A phenylalanine in a long loop, with a tryptophan on the helix just before it, marks this site on the chi subunit of DNA polymerase III from Pseudomonadota. The starting design, a 93-residue helical minibinder, met the site mainly with its second and third helices.

Target: MTDISFYQVMNATPASVDATLPALLNKALKSGKNVVVKCPSVERMERLDEALWTFKEDSFLPHGTQADKLAEKQPIYLTTEDENPNGAEILVVISGATSADFSSYERVMDMFEASDIQKQNARKRWKDLKSKGYPLAYFAHKDGKWSKEA

Starting binder: MKLLEKIEKLFKKYANDKFTFEEFRKFLRKMKKALDKNEDFYELFLELQLDTYKVTRKFRSSDGSSDSSQEELLEVLREQAKDFYEAVQELVQ

Structure prediction before any mutation:
């Protein structure tokens, strides 16, 4: 059964997601797994795309977006649609994005900023998924570390 | 041949004998933009991008934080950029 983990990043802005996510993406690639990142809008997707290019001076995370060709060759693929063109084992949804099909992935990571509206909406997603029987975990980013909260 | 001229211009501007990590990152971003409408050249670019990531990851996993290791990594990246450009020239033929 698909593992679903919620990740509340430290700060209330989308930039907090963009600062935190690249390290998780790098871990996924080191384990030989592809990733789809589902974004709530094209504008949000483009902001993450920029962050992945500038994450570290000497980091070259290979990624593409739904605006790029050869989606099937992208180890990290950013999209606003429910699609898996690169055969990803891991789905990351960010900033309140949803997906119609979590069950086709080995793992789902729901990452969101700590604004009141984002926390409220994440609680709604948590309750819905829990009622469907998914195994859930919840982590909050505190003092540079992830702390399991549920 | 305008696409090849654009590729050559980007290669000469950014992939010179003394580029920094920042200049190489700019090279990759601008090359992607130049090639994203041409599938065969874009596939060559994706191979370069993936190879760059793999090499950089390998250097960072070892004792690659020293100044001499960073210069060694940059030299490998320079060679990868040259190999990419040669592959582009072969594709045009």
């Amino acid at each position: 059964m698909t593992d679903i983990s919620f990740y509340q990043v430290m700060n209330a802005t989308p930039a907090s997601v963009d600062a935190t996510l690249p390290a998780l993406l790098n871990k996924a690639l080191k384990s030989g797994k592809n990733v789809v990142v589902k974004c709530p809008s094209v504008e949000r997707m483009e902001r993450l795309d920029e962050a992945l290019w500038t994450f570290k001076e000497d980091s070259f995370l290979p990624h593409g977006t739904q605006a790029d060709k050869l989606a099937e060759k992208q180890p990290i693929y950013l999209t606003t649609e429910d699609e898996n063109p690169n055969g990803a084992e891991i789905l990351v949804v960010i900033s309140g994005a949803t997906s119609a099909d979590f069950s086709s992935y080995e793992r789902v990571m729901d990452m969101f900023e700590a604004s009141d509206i984002q926390k409220q909406n994440a609680r709604k997603r948590w309750k819905d998924l829990k009622s469907k029987g998914y195994p859930l975990a919840y982590f909050a980013h505190k003092d540079g570390k992830w702390s399991k909260e549920a | 041949m305008k696409l090849l001229e654009k590729i050559e211009k980007l290669f000469k501007k950014y992939a010179n004998d003394k580029f920094t990590f920042e200049e190489f990152r700019k090279f990759l971003r601008k090359m992607k933009k130049a090639l994203d409408k041409n599938e065969d050249f874009y596939e060559l670019f994706l191979e370069l991008q993936l190879d760059t990531y793999k090499v950089t990851r390998k250097f960072r996993s070892s004792d690659g934080s020293s100044d001499s290791s960073q210069e060694e990594l940059l030299e490998v990246l320079r060679e990868q950029a040259k190999d990419f450009y040669e592959a582009v020239q072969e594709l045009v033929q």

All structures and outcomes here were computed, and none was measured in an assay. Each step made three swaps in the parent, the best binder design up to that point.

## Step 1: E39W, F45I, L77D

Against the parent, E39W, F45I and L77D were predicted to lose heavily on binding. The variant had no reliable pose, so its contacts were unknown. Binder E39 had rested on target L70, F45 had no consistent partner, and L77, in helix 4, had touched target F60. A charged aspartate plausibly suited that aromatic neighborhood poorly.

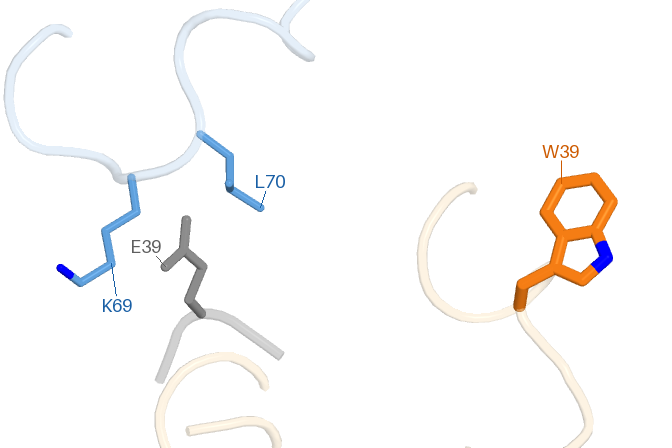
E39W, laid onto the parent's pose near target K69 and L70, with the old side chain gray, the new one orange and target residues blue. Dashes in these pictures mark polar contacts in a single prediction; only those that persist from model to model count as bonds in the text.

## Step 2: F21L, E39K, Y53A

F21L, E39K and Y53A signaled a possible large loss of affinity in the model. Binder Y53 had hydrogen-bonded to target N26 and lain against L29, F60, L61 and P62; alanine kept only P62. The binder's L21 just grazed target E57 and D58, while K39 stayed on target L70. Emptying the tyrosine's broad hydrophobic seat was the likeliest cost.

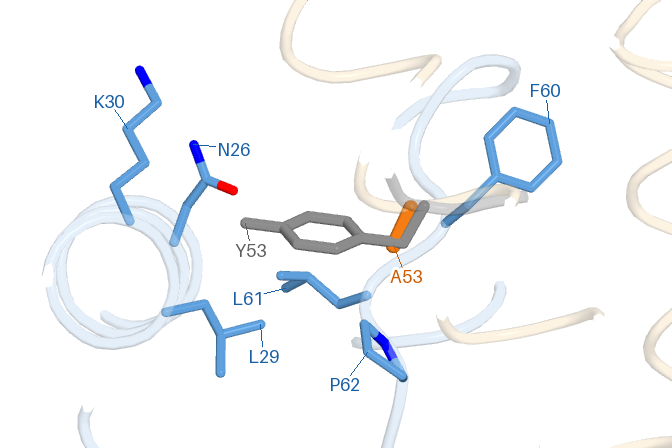
Y53A with target N26, L29, K30, F60, L61 and P62.

## Step 3: R25V, R29F, Y53L

When R25V, R29F and Y53L were modeled, the complex was strongly destabilized. No dependable pose emerged. Both binder arginines, in helix 2, had lain on target W53, and R29 had paired with target E50. The swaps removed those charges along with the tyrosine ring, and their effects could not be separated.

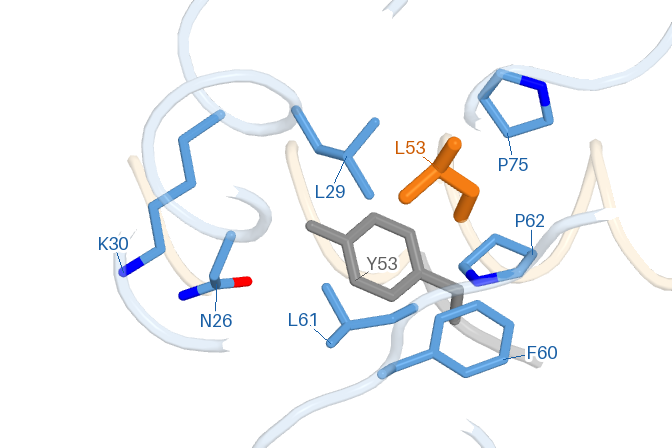
Y53L with target N26, L29, K30, F60, L61, P62 and P75.

## Step 4: F21Y, R29K, E39A

Of the parent and the variant with F21Y, R29K and E39A, the better predicted binder was the parent. Binder Y21 still met target E57 and D58, and K29 preserved the contacts with target E50 and W53. The visible loss was at binder position 39, where alanine scarcely reached target L70.

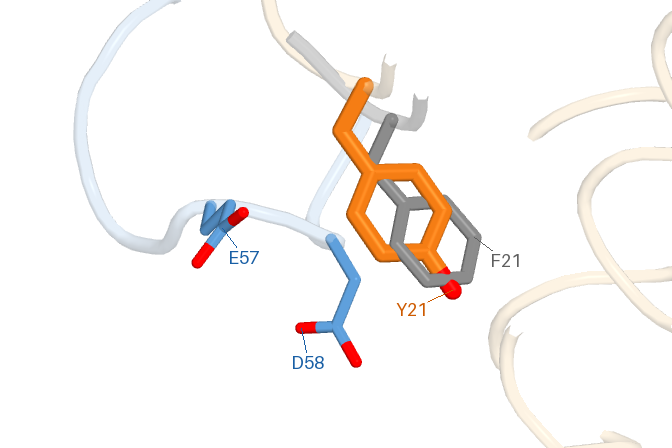
F21Y with target E57 and D58.

## Step 5: R25K, D36N, R60L

R25K, D36N and R60L were predicted to win on binding, and the variant became the parent. Where arginine had simply lain on target W53, binder K25 also hydrogen-bonded to the backbone of target W53, K56, E57 and S59. A compact ammonium group suits such a cluster of carbonyls.

Binder D36 had only brushed target K69, whereas neutral N36 hydrogen-bonded to target D68. Binder L60 traded a salt bridge with target D58 for packing, and shed a like charge near target K56. Any of the three could have contributed.

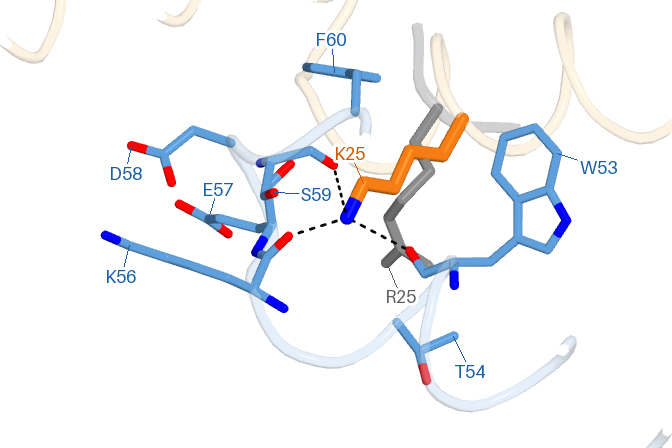
R25K with target W53, T54 and K56 through F60.

## Step 6: F21Y, E39L, Y42D

A steep fall in affinity was forecast for F21Y, E39L and Y42D. Binder Y42 had covered target D68, K69 and L70, but aspartate hardly reached the last two and brought a negative charge toward an acidic residue. The binder's Y21 lost target F60, L39 lost target K69, and K25 lost two backbone hydrogen bonds. Uncovering this stretch of loop probably mattered.

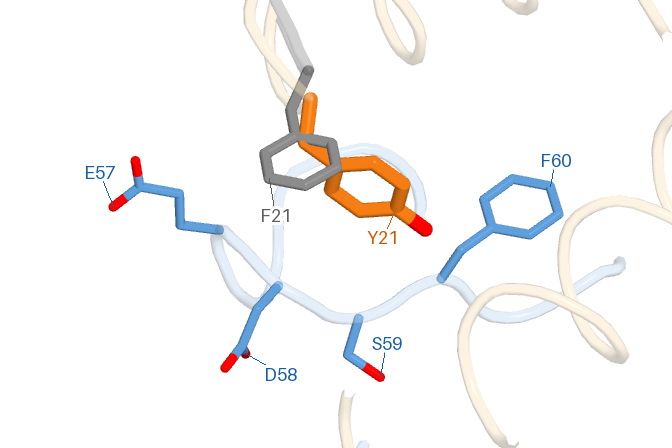
F21Y with target E57, D58, S59 and F60.

## Step 7: R29F, Y53F, R57K

Modeling R29F, Y53F and R57K gave a less stable complex. Binder F29 stayed on target W53 but could not pair with E50. Binder F53 kept the tyrosine's packing but lacked the hydroxyl for target N26, and K57 met target K30 as arginine had. The missing polar bonds offered the simplest explanation.

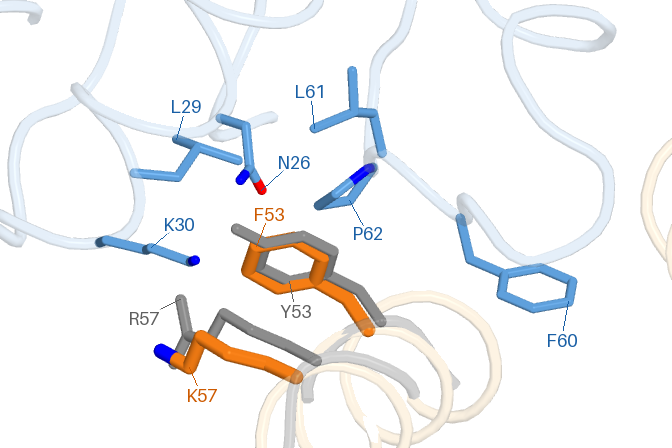
Y53F and R57K with target N26, L29, K30, F60, L61 and P62.

## Step 8: F21Y, E22L, E39F

Between the parent and the variant with F21Y, E22L and E39F, neither was clearly the better predicted binder, so the parent stayed. Binder Y21 and F39 retained their predecessors' partners. Binder L22 removed a like charge near target E57 but found no lasting contact. Tyrosine at 21 thus appeared tolerable.

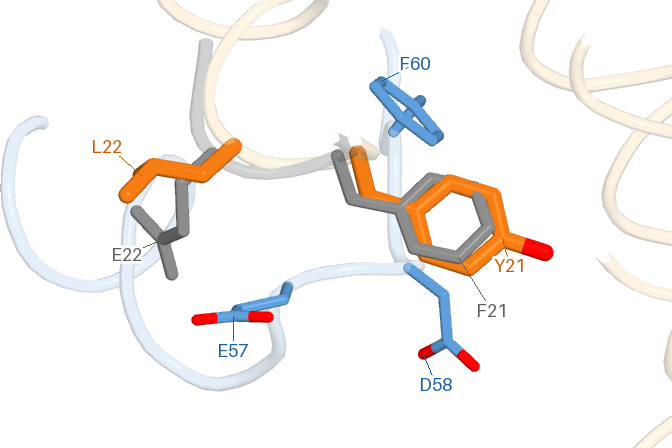
F21Y and E22L with target E57, D58 and F60.

## Step 9: E47D, Q49E, T56L

E47D, Q49E and T56L likely tied with the parent in computed binding and were not kept. Binder position 47 remained out of contact, E49 added target F60 to P62, and L56 moved from target F60 to S59. Elsewhere, new backbone hydrogen bonds came with lost packing, perhaps an even trade.

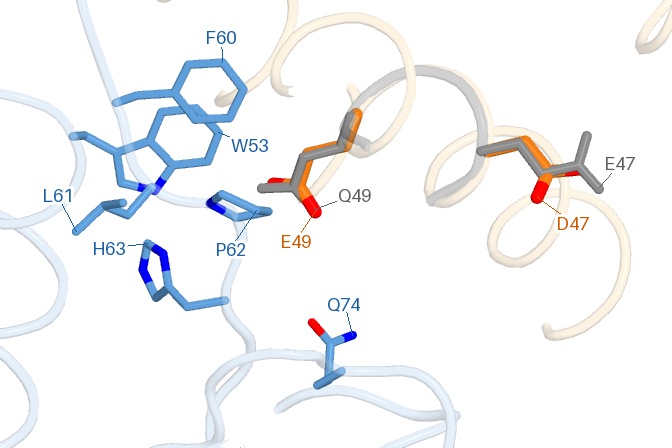
Q49E and E47D with target W53, F60 through H63, and Q74.

## Step 10: Y42L, Q49E, T52A

The model flagged an affinity gain for Y42L, Q49E and T52A, and all three were carried forward. Binder L42 held target K69 and L70 while releasing D68; E49 stayed on target P62, and A52 on target F60. Nearby, binder K32 gained hydrogen bonds to target Q74 and the H63 backbone. Smaller side chains at 42 and 52 may have let the helices settle better, though no swap was tested alone.

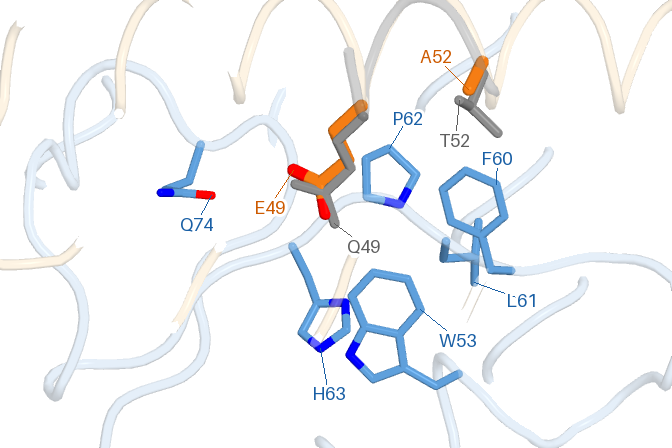
Q49E and T52A with target W53, F60 through H63, and Q74.

## Step 11: F24I, R29A, E39Q

With F24I, R29A and E39Q, the modeled complex was destabilized. Binder position 24 had no stable partner before or after. Binder A29 still touched target W53 but gave up the E50 salt bridge, and Q39 lost target K69. As in step 7, removing the positive charge at 29 accompanied a decline.

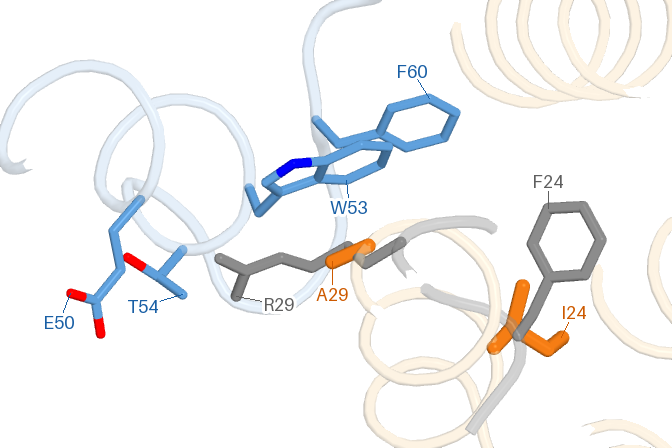
R29A and F24I with target E50, W53, T54 and F60.

## Step 12: F21Q, Y53H, T56H

Set beside the variant with F21Q, Y53H and T56H, the parent was expected to bind better. Binder Q21 kept target D58 but lost S59 and F60. Binder H53 lost target N26 and L61, hydrogen-bonding to the F60 backbone instead. Closer packing of binder H56 on target F60 apparently did not make up for the two larger rings.

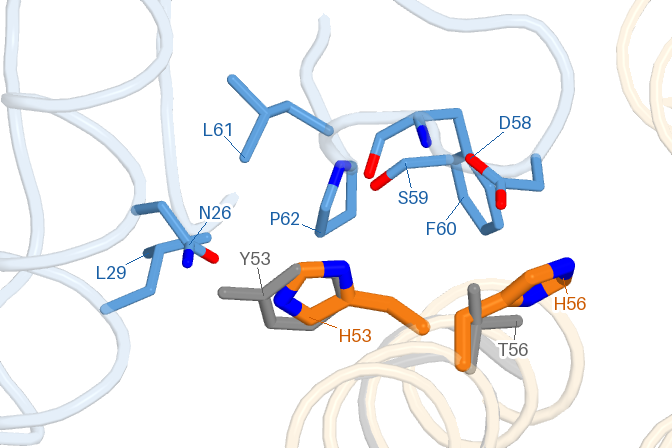
Y53H and T56H with target N26, L29 and D58 through P62.

## Step 13: L28Y, E39A, E49V

L28Y, E39A and E49V were predicted to lose to the parent by a wide margin. Binder Y28 met target W53 and F60 as leucine had, but its bulk may have shifted helix 2, since binder K32 and N36 each lost a hydrogen bond. The binder's A39 again only skimmed target L70, and V49 left target P62.

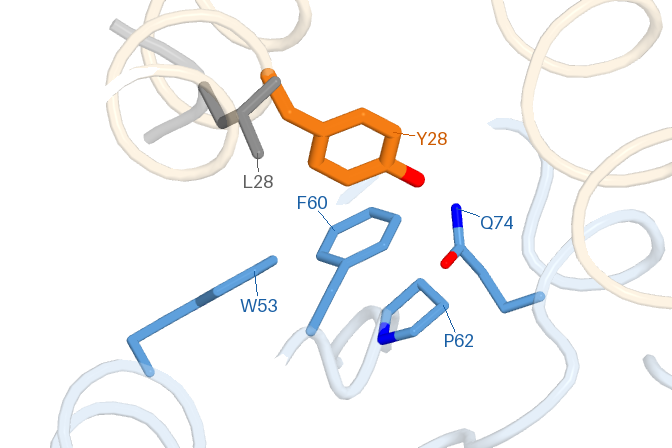
L28Y with target W53, F60, P62 and Q74.

## Step 14: N36P, E43W, L50Y

N36P, E43W and L50Y raised the prospect of a large computed affinity loss. Binder N36 had hydrogen-bonded to the backbone of target A67 and K69; proline, which has no donor, lost contact. Binder W43 touched target K73 without glutamate's salt bridge. New packing of binder Y50 on target P62 and P75 seemingly could not compensate.

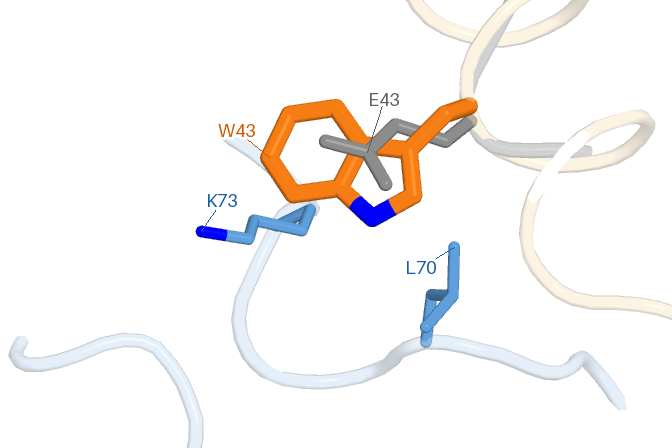
E43W with target L70 and K73.

## Step 15: E22V, K32E, L42V

Once E22V, K32E and L42V were modeled, the complex was much less stable. The charge reversal at binder 32 erased hydrogen bonds to target H63 and Q74 and placed an acid near target D68, the most plausible cause. The shorter binder V42 also lost target K69, while V22 gained packing on target E57.

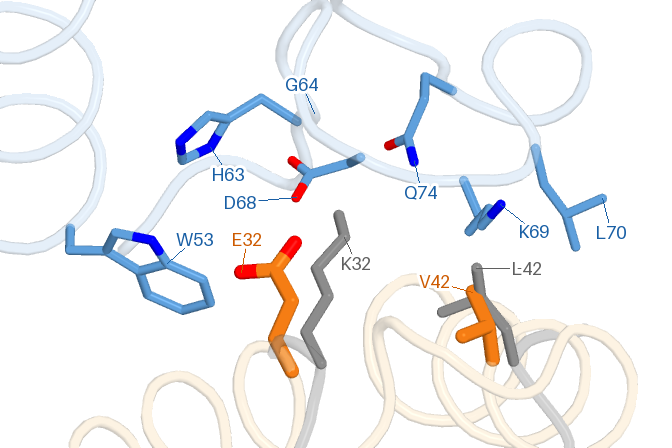
K32E and L42V with target W53, H63, G64, D68, K69, L70 and Q74.

## Step 16: K25Y, L42K, E43L

Of the parent and the variant with K25Y, L42K and E43L, predictions favored the parent by far. The variant could not be placed with confidence. In chemical terms, binder Y25 could hardly reproduce lysine's several backbone bonds, K42 put a positive charge where leucine had met target K69 and L70, and L43 could not pair with target K73.

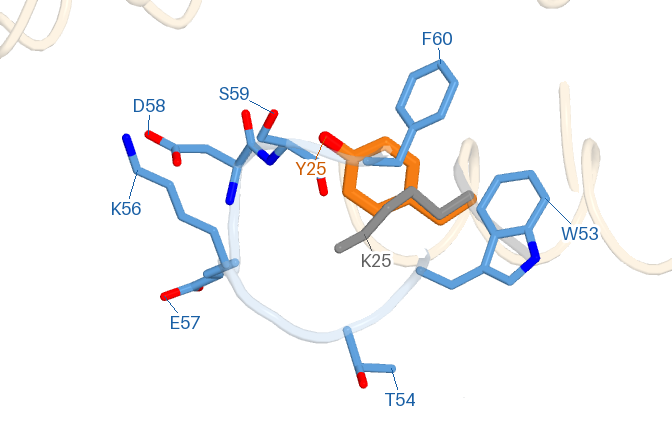
K25Y, laid onto the parent's pose, with target W53, T54 and K56 through F60.

## Step 17: L42I, E43P, L46A

Against the parent, L42I, E43P and L46A likely lost on modeled binding. Binder I42 kept leucine's partners, but P43 abandoned target K73 and may have strained helix 3. Binder A46 touched target K73 in place of L70 and Q74, thinning the cover over the target's leucine.

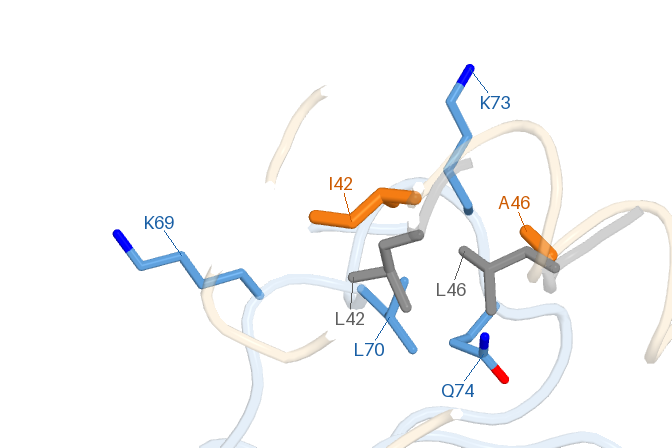
L42I and L46A with target K69, L70, K73 and Q74.

## What the target favored

The best design came from step 10 and carried R25K, D36N, Y42L, Q49E, T52A and R60L. It was predicted to bind better than the start, with a confidently modeled interface.

Final binder: MKLLEKIEKLFKKYANDKFTFEEFKKFLRKMKKALNKNEDFLELFLELELDAYKVTRKFLSSDGSSDSSQEELLEVLREQAKDFYEAVQELVQ

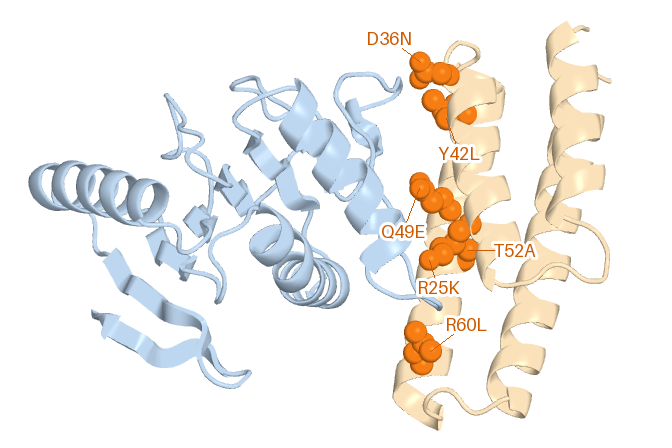
The whole final complex, with the target pale blue, the binder pale orange and side chains that differ from the start as orange spheres.

Because swaps came in threes, preferences at single positions remained inferences. The predictions favored nonpolar cover around target W53 and F60: an aromatic ring at binder 21, leucine at 28, and tyrosine at 53, whose hydroxyl also reached target N26. Target L70 was best covered by leucines at binder 42 and 46, with a side chain longer than alanine at 39.

Around that packing, they favored lysines at binder 25 and 32 and asparagine at 36 to bond with the target's backbone, arginine at 29 for target E50, and glutamate at 43 for target K73. They disfavored variants that replaced binder Y53, put a charge at 42 or an acid at 32, enlarged 28, introduced proline at 36 or 43, or traded these polar partners for hydrophobic bulk.